# A helical minibinder against twitching mobility protein

The starting design was a helical minibinder of 78 residues, modelled against twitching mobility protein from Betaproteobacteria.

Target sequence: MERDQASKFVNDLLRLLVARNGSDLFLTADFPPAVKVDGRVTKVSPQPLTPQHTMALARSIMNDKQAAEFERTKECNFAIAPTGIGRFRVNAFVQQGCVGLVLRTIPQTLPTIDSLGLPQVLKDVASTKRGW

Starting binder: SDIDRLIRKFDRVLRRLRRDPEFAKIHRAEASSVVNDAMLQYPSNSPEYRRALRKLRRVAKRYPGAENAIAAIDEALR

Folding the sequences together gives this model.
């Protein structure tokens, strides 16, 4: 599996995760891709991933530094933000010699009146006299 | 603390591993993710780090099928 194909596959699954308002995407060897939505895990395709697929999928989302860390320690934790999809925390690990991934949604906070730092008094002024 | 929440989550995930064999690979993956989260909570190899991992190990020992989580914890404590 080429890197661009693997990256597209991961991004398509992340779009599915977001569309279902899911919390976790699981990519494990010899099991289908699965998502967790409202605490319930379901398979998102019938075809199990091979160990070669999970390795390629993991490598497609790691930079060289992360890949080197993963090869040395068998674990790697990082964040990704694929354009137009969202932000995700990635846990990569090795289980019985096979690569596995858990990708979890990071809540995306949109700017609001409160997050822009507008004083609470401005909300009250809407019901009182303007101008001083 | 966040570590107490992680320990409770770990116990729930391992109960699912026992009770839900169809998705056992998924529950094992989630258990590994909890171990990873615990390893990030404290500076590597600190007393707090080692204590947290030992607590997770004690939980894992109660569950058949948690051998991968135990192995990961033992590697981290080496």
């Amino acid at each position: 599996m080429e890197r661009d194909q693997a990256s597209k596959f991961v991004n398509d699954l992340l779009r599915l995760l977001v569309a279902r308002n899911g919390s976790d995407l699981f990519l494990t060897a010899d099991f289908p891709p699965a998502v967790k939505v409202d605490g319930r895990v379901t398979k998102v395709s019938p075809q199990p991933l091979t160990p070669q697929h999970t390795m390629a999928l993991a490598r497609s989302i790691m930079n060289d530094k992360q890949a080197a860390e993963f090869e040395r320690t068998k674990e790697c934790n990082f964040a990704i933000a694929p354009t137009g999809i969202g932000r995700f925390r990635v846990n990569a690990f090795v289980q019985q010699g096979c690569v596995g991934l858990v990708l979890r949604t990071i809540p995306q906070t949109l700017p609001t009146i409160d997050s822009l730092g507008l004083p609470q008094v401005l909300k009250d002024v809407a019901s009182t006299k303007r101008g001083w | 603390s966040d570590i107490d929440r992680l320990i409770r989550k770990f116990d729930r995930v391992l109960r699912r591993l026992r009770r839900d064999p169809e998705f056992a690979k998924i529950h094992r993956a989630e258990a590994s993710s909890v171990v990873n989260d615990a390893m990030l909570q404290y500076p590597s190899n600190s007393p707090e780090y080692r204590r947290a991992l030992r607590k997770l190990r004690r939980v894992a020992k109660r569950y058949p099928g948690a051998e991968n989580a135990i192995a990961a914890i033992d590697e981290a404590l080496r």

The binder's second helix lay across the target's strands. Binder Phe23, in the preceding loop, and Ile26 shared a hydrophobic patch around target Phe31 and Val41, while binder Ala29 rested against target Phe93. Binder Glu22, Glu30 and Asp37 formed salt bridges with target Lys43, Lys36 and Arg104, respectively.

All structures and binding effects described here were computed, and none was measured. Each trial was compared with the baseline, the best design up to that point.

## Trial 1. Positions 25 and 37

Swapping Lys25 to Tyr and Asp37 to Gln, both in the second helix, was computed to be unfavorable. The tyrosine lost lysine's hydrogen bond to the backbone of target Ala29 and bonded with target Gln95 instead. The glutamine still touched target Arg104 but, being neutral, formed no salt bridge. Either loss could explain the result, and the baseline stood.

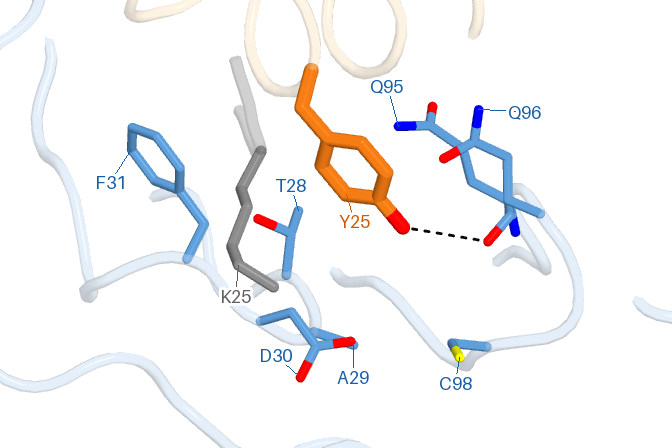
Lys25 to Tyr near target Ala29, Phe31 and Gln95, with the old side chain gray, the new one orange and target residues blue. Dashes in these pictures mark polar contacts in a single prediction; a bond that most other predictions lack is treated as absent in the text.

## Trial 2. Positions 33 and 40

With Ser33 to Val and Leu40 to Lys, the design ranked higher. Valine gave up serine's hydrogen bond to target Asn91 but packed against target Asn91, Val102 and Arg104. Lysine met target Asn77, as leucine had. The added nonpolar packing at 33 was a plausible cause, though it was not tested alone. Both swaps entered the baseline.

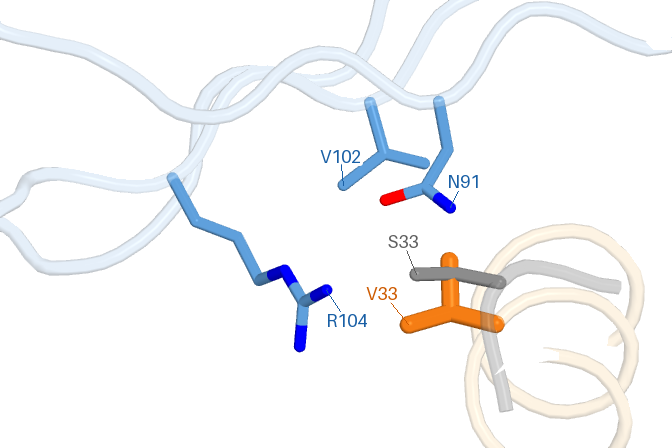
Ser33 to Val beside target Asn91, Val102 and Arg104.

## Trial 3. Positions 26 and 37

Ile26 to Leu with Asp37 to Glu came out behind in the prediction. Leucine kept target Phe26 and Phe31 and gained Thr28, but lost Ala34 and Val41. The longer acid preserved the salt bridge to target Arg104. Isoleucine's branching may therefore have fitted the hydrophobic patch better. Neither swap was kept.

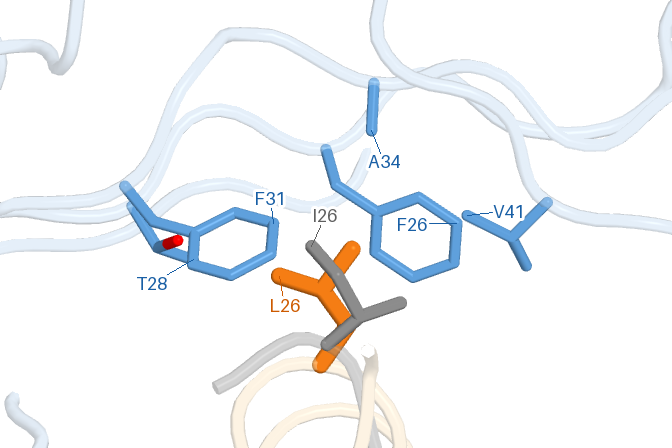
Ile26 to Leu among target Phe26, Thr28, Phe31, Ala34 and Val41.

## Trial 4. Positions 25 and 30

Lys25 to Arg plus Glu30 to Ser ranked far lower and was discarded. The variant could not be placed reliably, so its contacts were unknown. Serine could not replace glutamate's salt bridge to target Lys36, and the bulkier arginine may have disturbed lysine's hydrogen bond to the target Ala29 backbone.

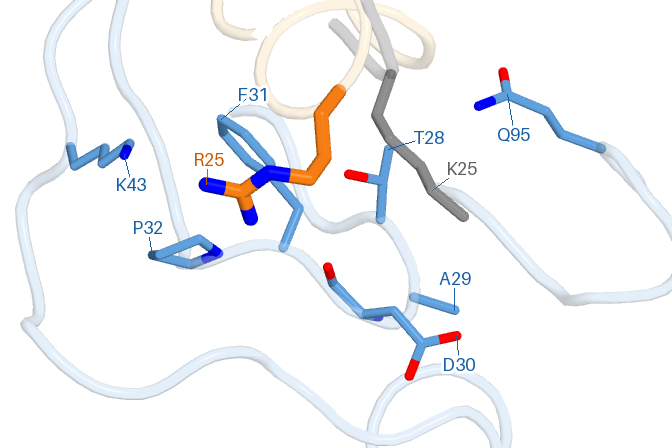
Lys25 to Arg, laid onto the baseline pose near target Ala29, Phe31 and Gln95.

## Trial 5. Positions 16, 22, 23 and 29

Together, Arg16 to Asn, Glu22 to Gly, Phe23 to Trp and Ala29 to Gln were expected to hurt. Asparagine removed a positive charge near target Lys36, tryptophan extended the loop's packing to target Ala34, and glutamine hydrogen-bonded to target Thr28. However, glycine lost the salt bridge to target Lys43, and binder positions 25 and 29 lost their backbone hydrogen bonds to target Gln95. Those losses may have outweighed the gains, and the baseline remained.

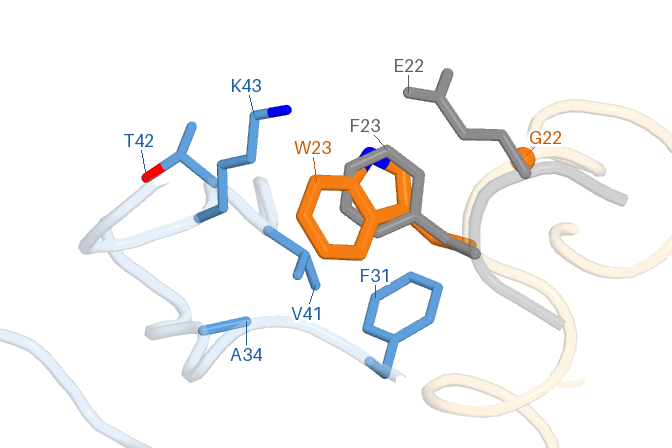
Phe23 to Trp and Glu22 to Gly beside target Phe31, Val41 and Lys43.

## Trial 6. Positions 30, 32, 36 and 40

Glu30 to Gln, Ser32 to Gln, Asn36 to Gln and Lys40 to Leu came out ahead in the prediction. Where serine had no lasting contact, binder Gln32 lay against target Phe93 and hydrogen-bonded to Gln95. Binder Gln36 kept a hydrogen bond to target Asn91, traded one with Asn77 for one with the Ala92 backbone, and touched Glu75. Leucine still met target Asn77, while position 30 lost its salt bridge. The longer reach at 32 and 36 may have made up for that loss. All four were carried forward.

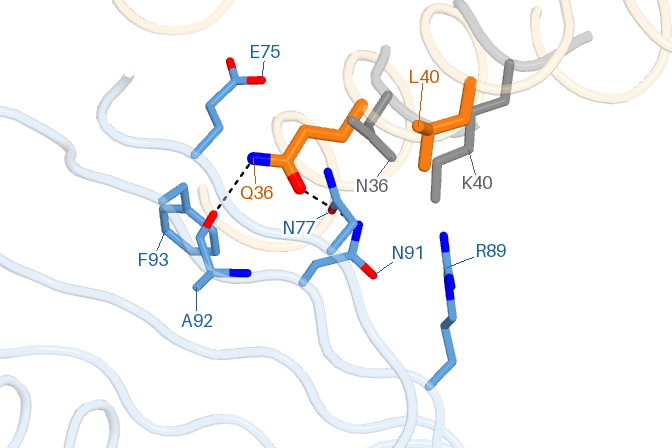
Asn36 to Gln and Lys40 to Leu near target Glu75, Asn77, Asn91 and Ala92.

## Trial 7. Positions 28 and 29

Arg28 to Tyr with Ala29 to Phe was computed to be strongly unfavorable and was dropped. No dependable binding pose emerged. Alanine had sat directly against target Phe93, with the backbone of binder Arg28 bonded to target Gln95, so two aromatic rings may have crowded this close approach.

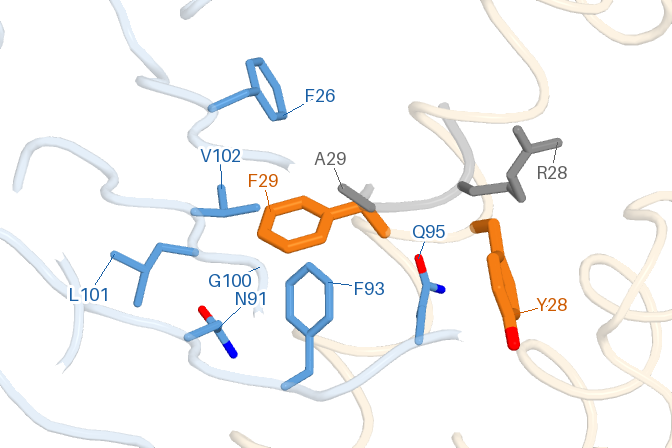
Ala29 to Phe and Arg28 to Tyr, laid onto the baseline pose near target Phe93, Gln95 and Val102.

## Trial 8. Positions 22, 23, 25 and 29

A variant combining Glu22 to Trp, Phe23 to Asp, Lys25 to Arg and Ala29 to Ser fell far behind in the prediction. Its placement was uncertain. It removed the acid that paired with target Lys43 and replaced the ring on target Phe31 and Val41 with a charge, both plausibly costly. The effects at 25 and 29 could not be separated from these, and nothing was retained.

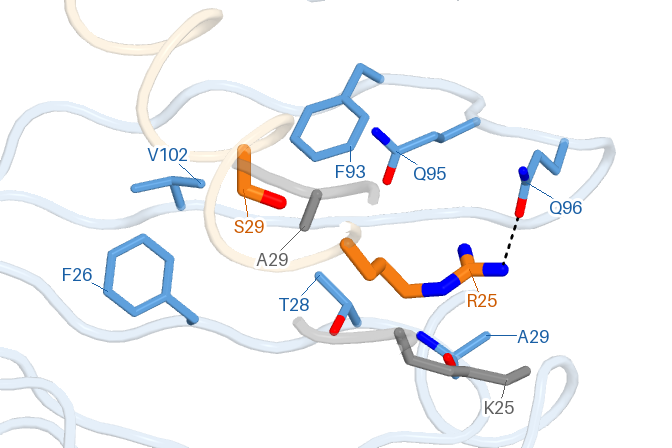
Lys25 to Arg and Ala29 to Ser near target Thr28, Phe93 and Gln95.

## Trial 9. Positions 29 and 37

Ala29 to Glu and Asp37 to Phe were expected to hurt greatly, leaving the baseline unchanged. The model found no trustworthy arrangement. In the baseline pose, glutamate would have pressed a charge against target Phe93, and phenylalanine would have left target Arg104 without its acidic partner.

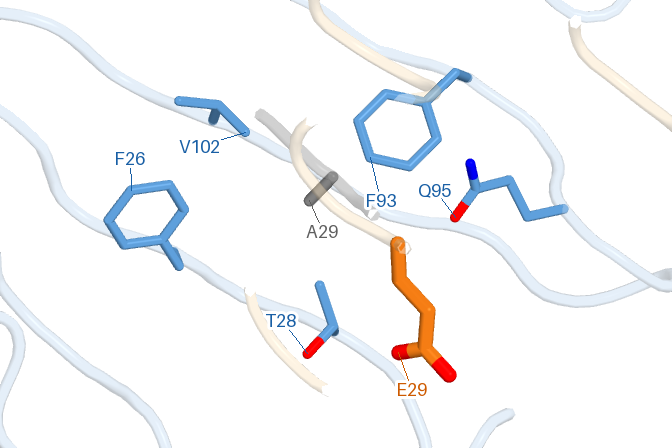
Ala29 to Glu, laid onto the baseline pose near target Phe26, Phe93 and Val102.

## Trial 10. Positions 32 and 40

Swapping Gln32 to Ser and Leu40 to Lys ranked much lower and was not adopted. With no reliable pose, glutamine's contacts with target Phe93 and Gln95 and leucine's with target Asn77 were in doubt. Yet binder Ser32 and Lys40 had coexisted in an earlier baseline. The contacts did not explain so large a drop, which suggested a dependence on the residues at 30 and 36.

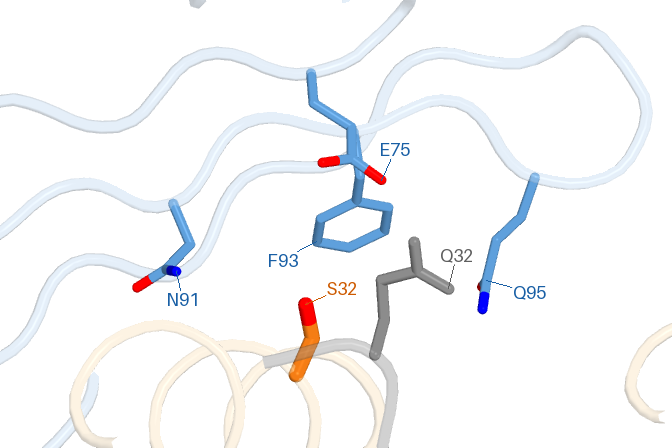
Gln32 to Ser, laid onto the baseline pose near target Phe93 and Gln95.

## Trial 11. Positions 23 and 32

Phe23 to Tyr with Gln32 to Ala ranked about level with the baseline, which was retained. Tyrosine still covered target Phe31, Val41 and Lys43, losing only Thr42. Alanine touched target Phe93 but could not hydrogen-bond to Gln95. That bond thus appeared dispensable, at least in this pairing.

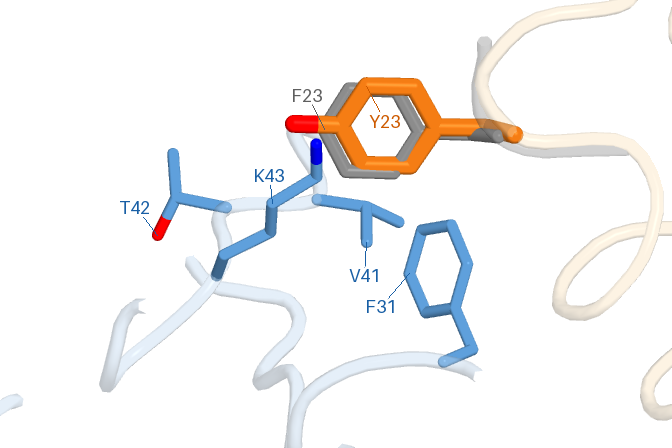
Phe23 to Tyr beside target Phe31, Val41, Thr42 and Lys43.

## Trial 12. Positions 22 and 26

The prediction put Glu22 to Trp with Ile26 to Phe far behind, and both were set aside. The binder's position was unresolved. Tryptophan could not form the salt bridge to target Lys43, and a rigid ring may not have fitted isoleucine's space among target Phe26, Phe31, Ala34 and Val41.

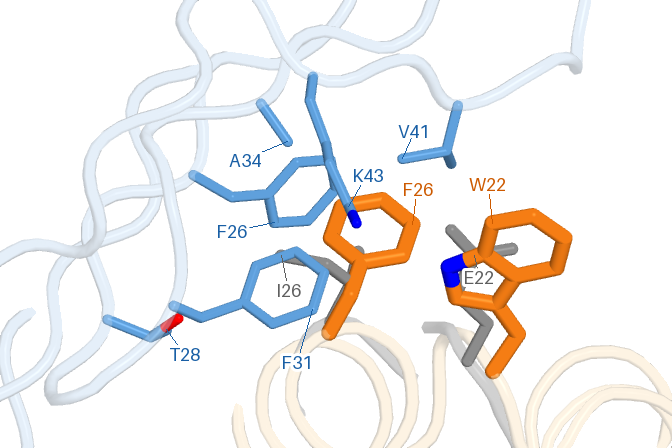
Ile26 to Phe and Glu22 to Trp, laid onto the baseline pose near target Phe26, Phe31, Val41 and Lys43.

## Trial 13. Positions 36 and 37

Gln36 to Tyr plus Asp37 to Glu was computed to be highly unfavorable, so the baseline stayed. No credible pose was obtained. Because glutamate had reached target Arg104 in trial 3, tyrosine was the likelier cause: its ring probably could not reproduce glutamine's hydrogen bonds to target Asn91 and Ala92.

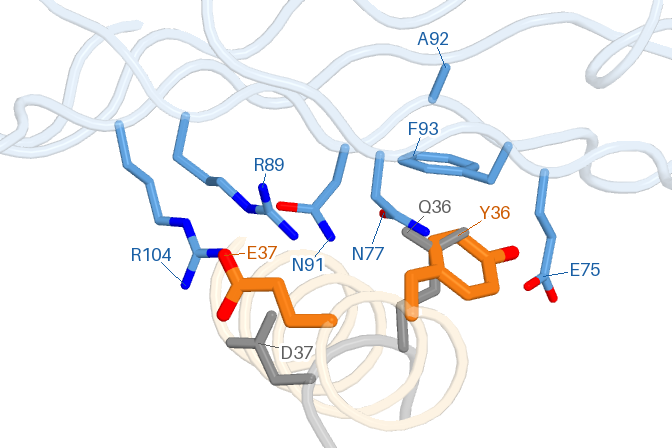
Gln36 to Tyr and Asp37 to Glu, laid onto the baseline pose near target Asn91, Ala92 and Arg104.

## Trial 14. Positions 9, 23, 37 and 68

Lys9 to Glu, Phe23 to Leu, Asp37 to Ser and Asn68 to Ala ranked lower as a group. The swap at 9, in the first helix, removed a like charge near target Arg104 but made no stable contact, while serine lost the salt bridge to that arginine. Leucine retained only target Val41 of phenylalanine's partners, and alanine merely grazed target Gln95. Thinner packing and the lost ion pair probably dominated. None was carried forward.

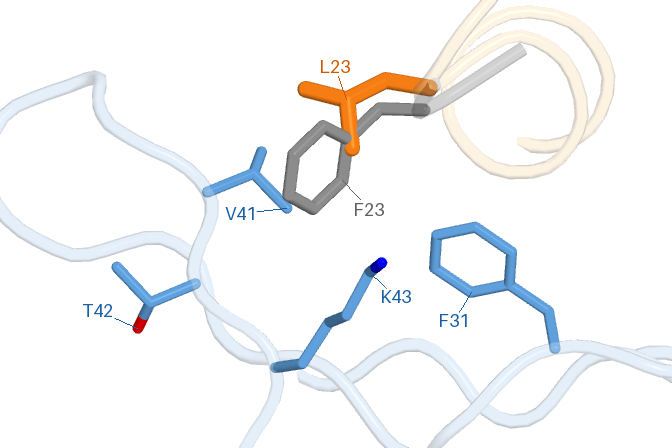
Phe23 to Leu beside target Phe31, Val41, Thr42 and Lys43.

## Trial 15. Positions 30 and 68

Gln30 to Glu and Asn68 to Asp were expected to help. Glutamate restored the salt bridge to target Lys36 while still packing against target Phe26. In the fourth helix, where asparagine had only brushed the target, aspartate met target Gln95 and hydrogen-bonded to the Gln96 backbone. Binder Lys25 also gained hydrogen bonds with both of these glutamines. Either site could have supplied the improvement, and the pair joined the baseline.

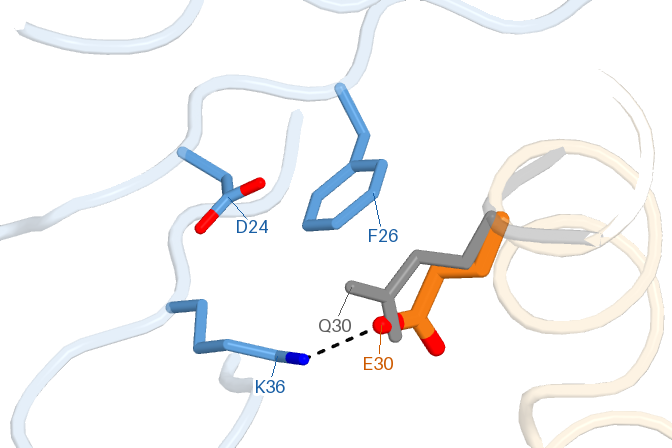
Gln30 to Glu near target Asp24, Phe26 and Lys36.

## Trial 16. Positions 16, 22, 28 and 40

Combining Arg16 to Lys, Glu22 to Gln, Arg28 to Tyr and Leu40 to Met ranked far lower. Lysine left a positive charge near target Lys36, and methionine kept the contact with target Asn77. Glutamine lost the salt bridge to target Lys43, tyrosine lost touch with target Gln96, and binder Ala29 lost its backbone hydrogen bond to target Gln95. Weakening at both sites may explain the drop. The baseline was kept.

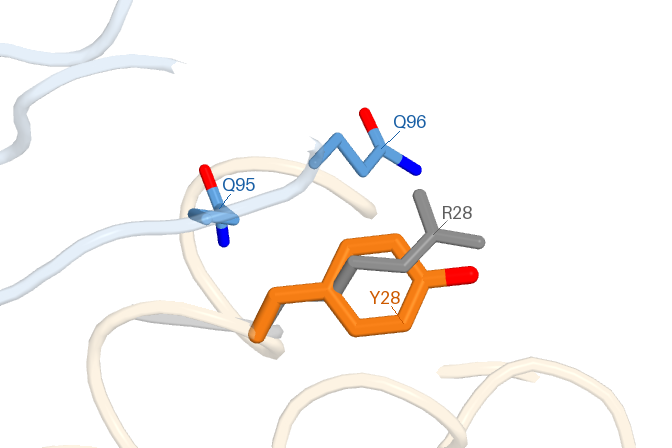
Arg28 to Tyr beside target Gln95 and Gln96.

## What the predictions favor

The best design was that of trial 15, which ranked far higher than the start and had a confidently predicted interface. Its net swaps were Ser32 to Gln, Ser33 to Val, Asn36 to Gln and Asn68 to Asp.

Final binder: SDIDRLIRKFDRVLRRLRRDPEFAKIHRAEAQVVVQDAMLQYPSNSPEYRRALRKLRRVAKRYPGAEDAIAAIDEALR

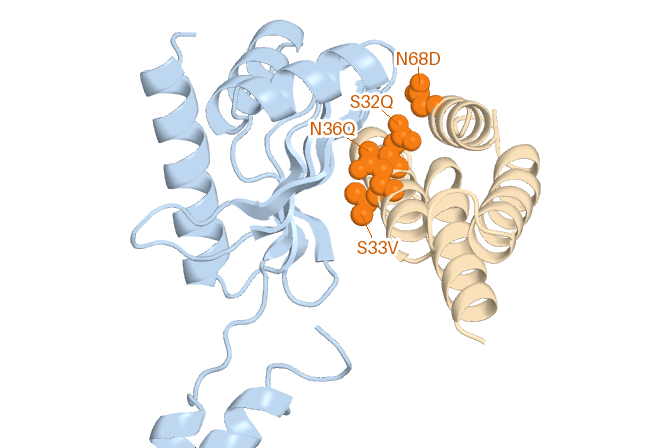
The final complex, with the target pale blue, the binder pale orange and side chains that differ from the start as orange spheres.

Because every trial combined swaps, preferences at single positions remained inferences. The predictions favored a hydrophobic center: binder Phe23, or possibly tyrosine, and Ile26 over target Phe31 and Val41, Ala29 against target Phe93, and Val33 against target Val102.

Around that center, they favored acids at binder positions 22, 30 and 37, facing target Lys43, Lys36 and Arg104, although one improvement came despite glutamine at 30. Binder Gln36 suited target Asn91 and the Ala92 backbone, while binder Lys25, Arg28 and Asp68 engaged target Gln95 and Gln96. Position 32 accepted glutamine or alanine against target Phe93, and the preference at 40 depended on context.

The changes to avoid, judging from the lower-ranked variants, were removing the acid at binder position 22 or 37, replacing Lys25, Ile26 or Ala29, giving up the ring at 23, and introducing a ring at 28 or 36.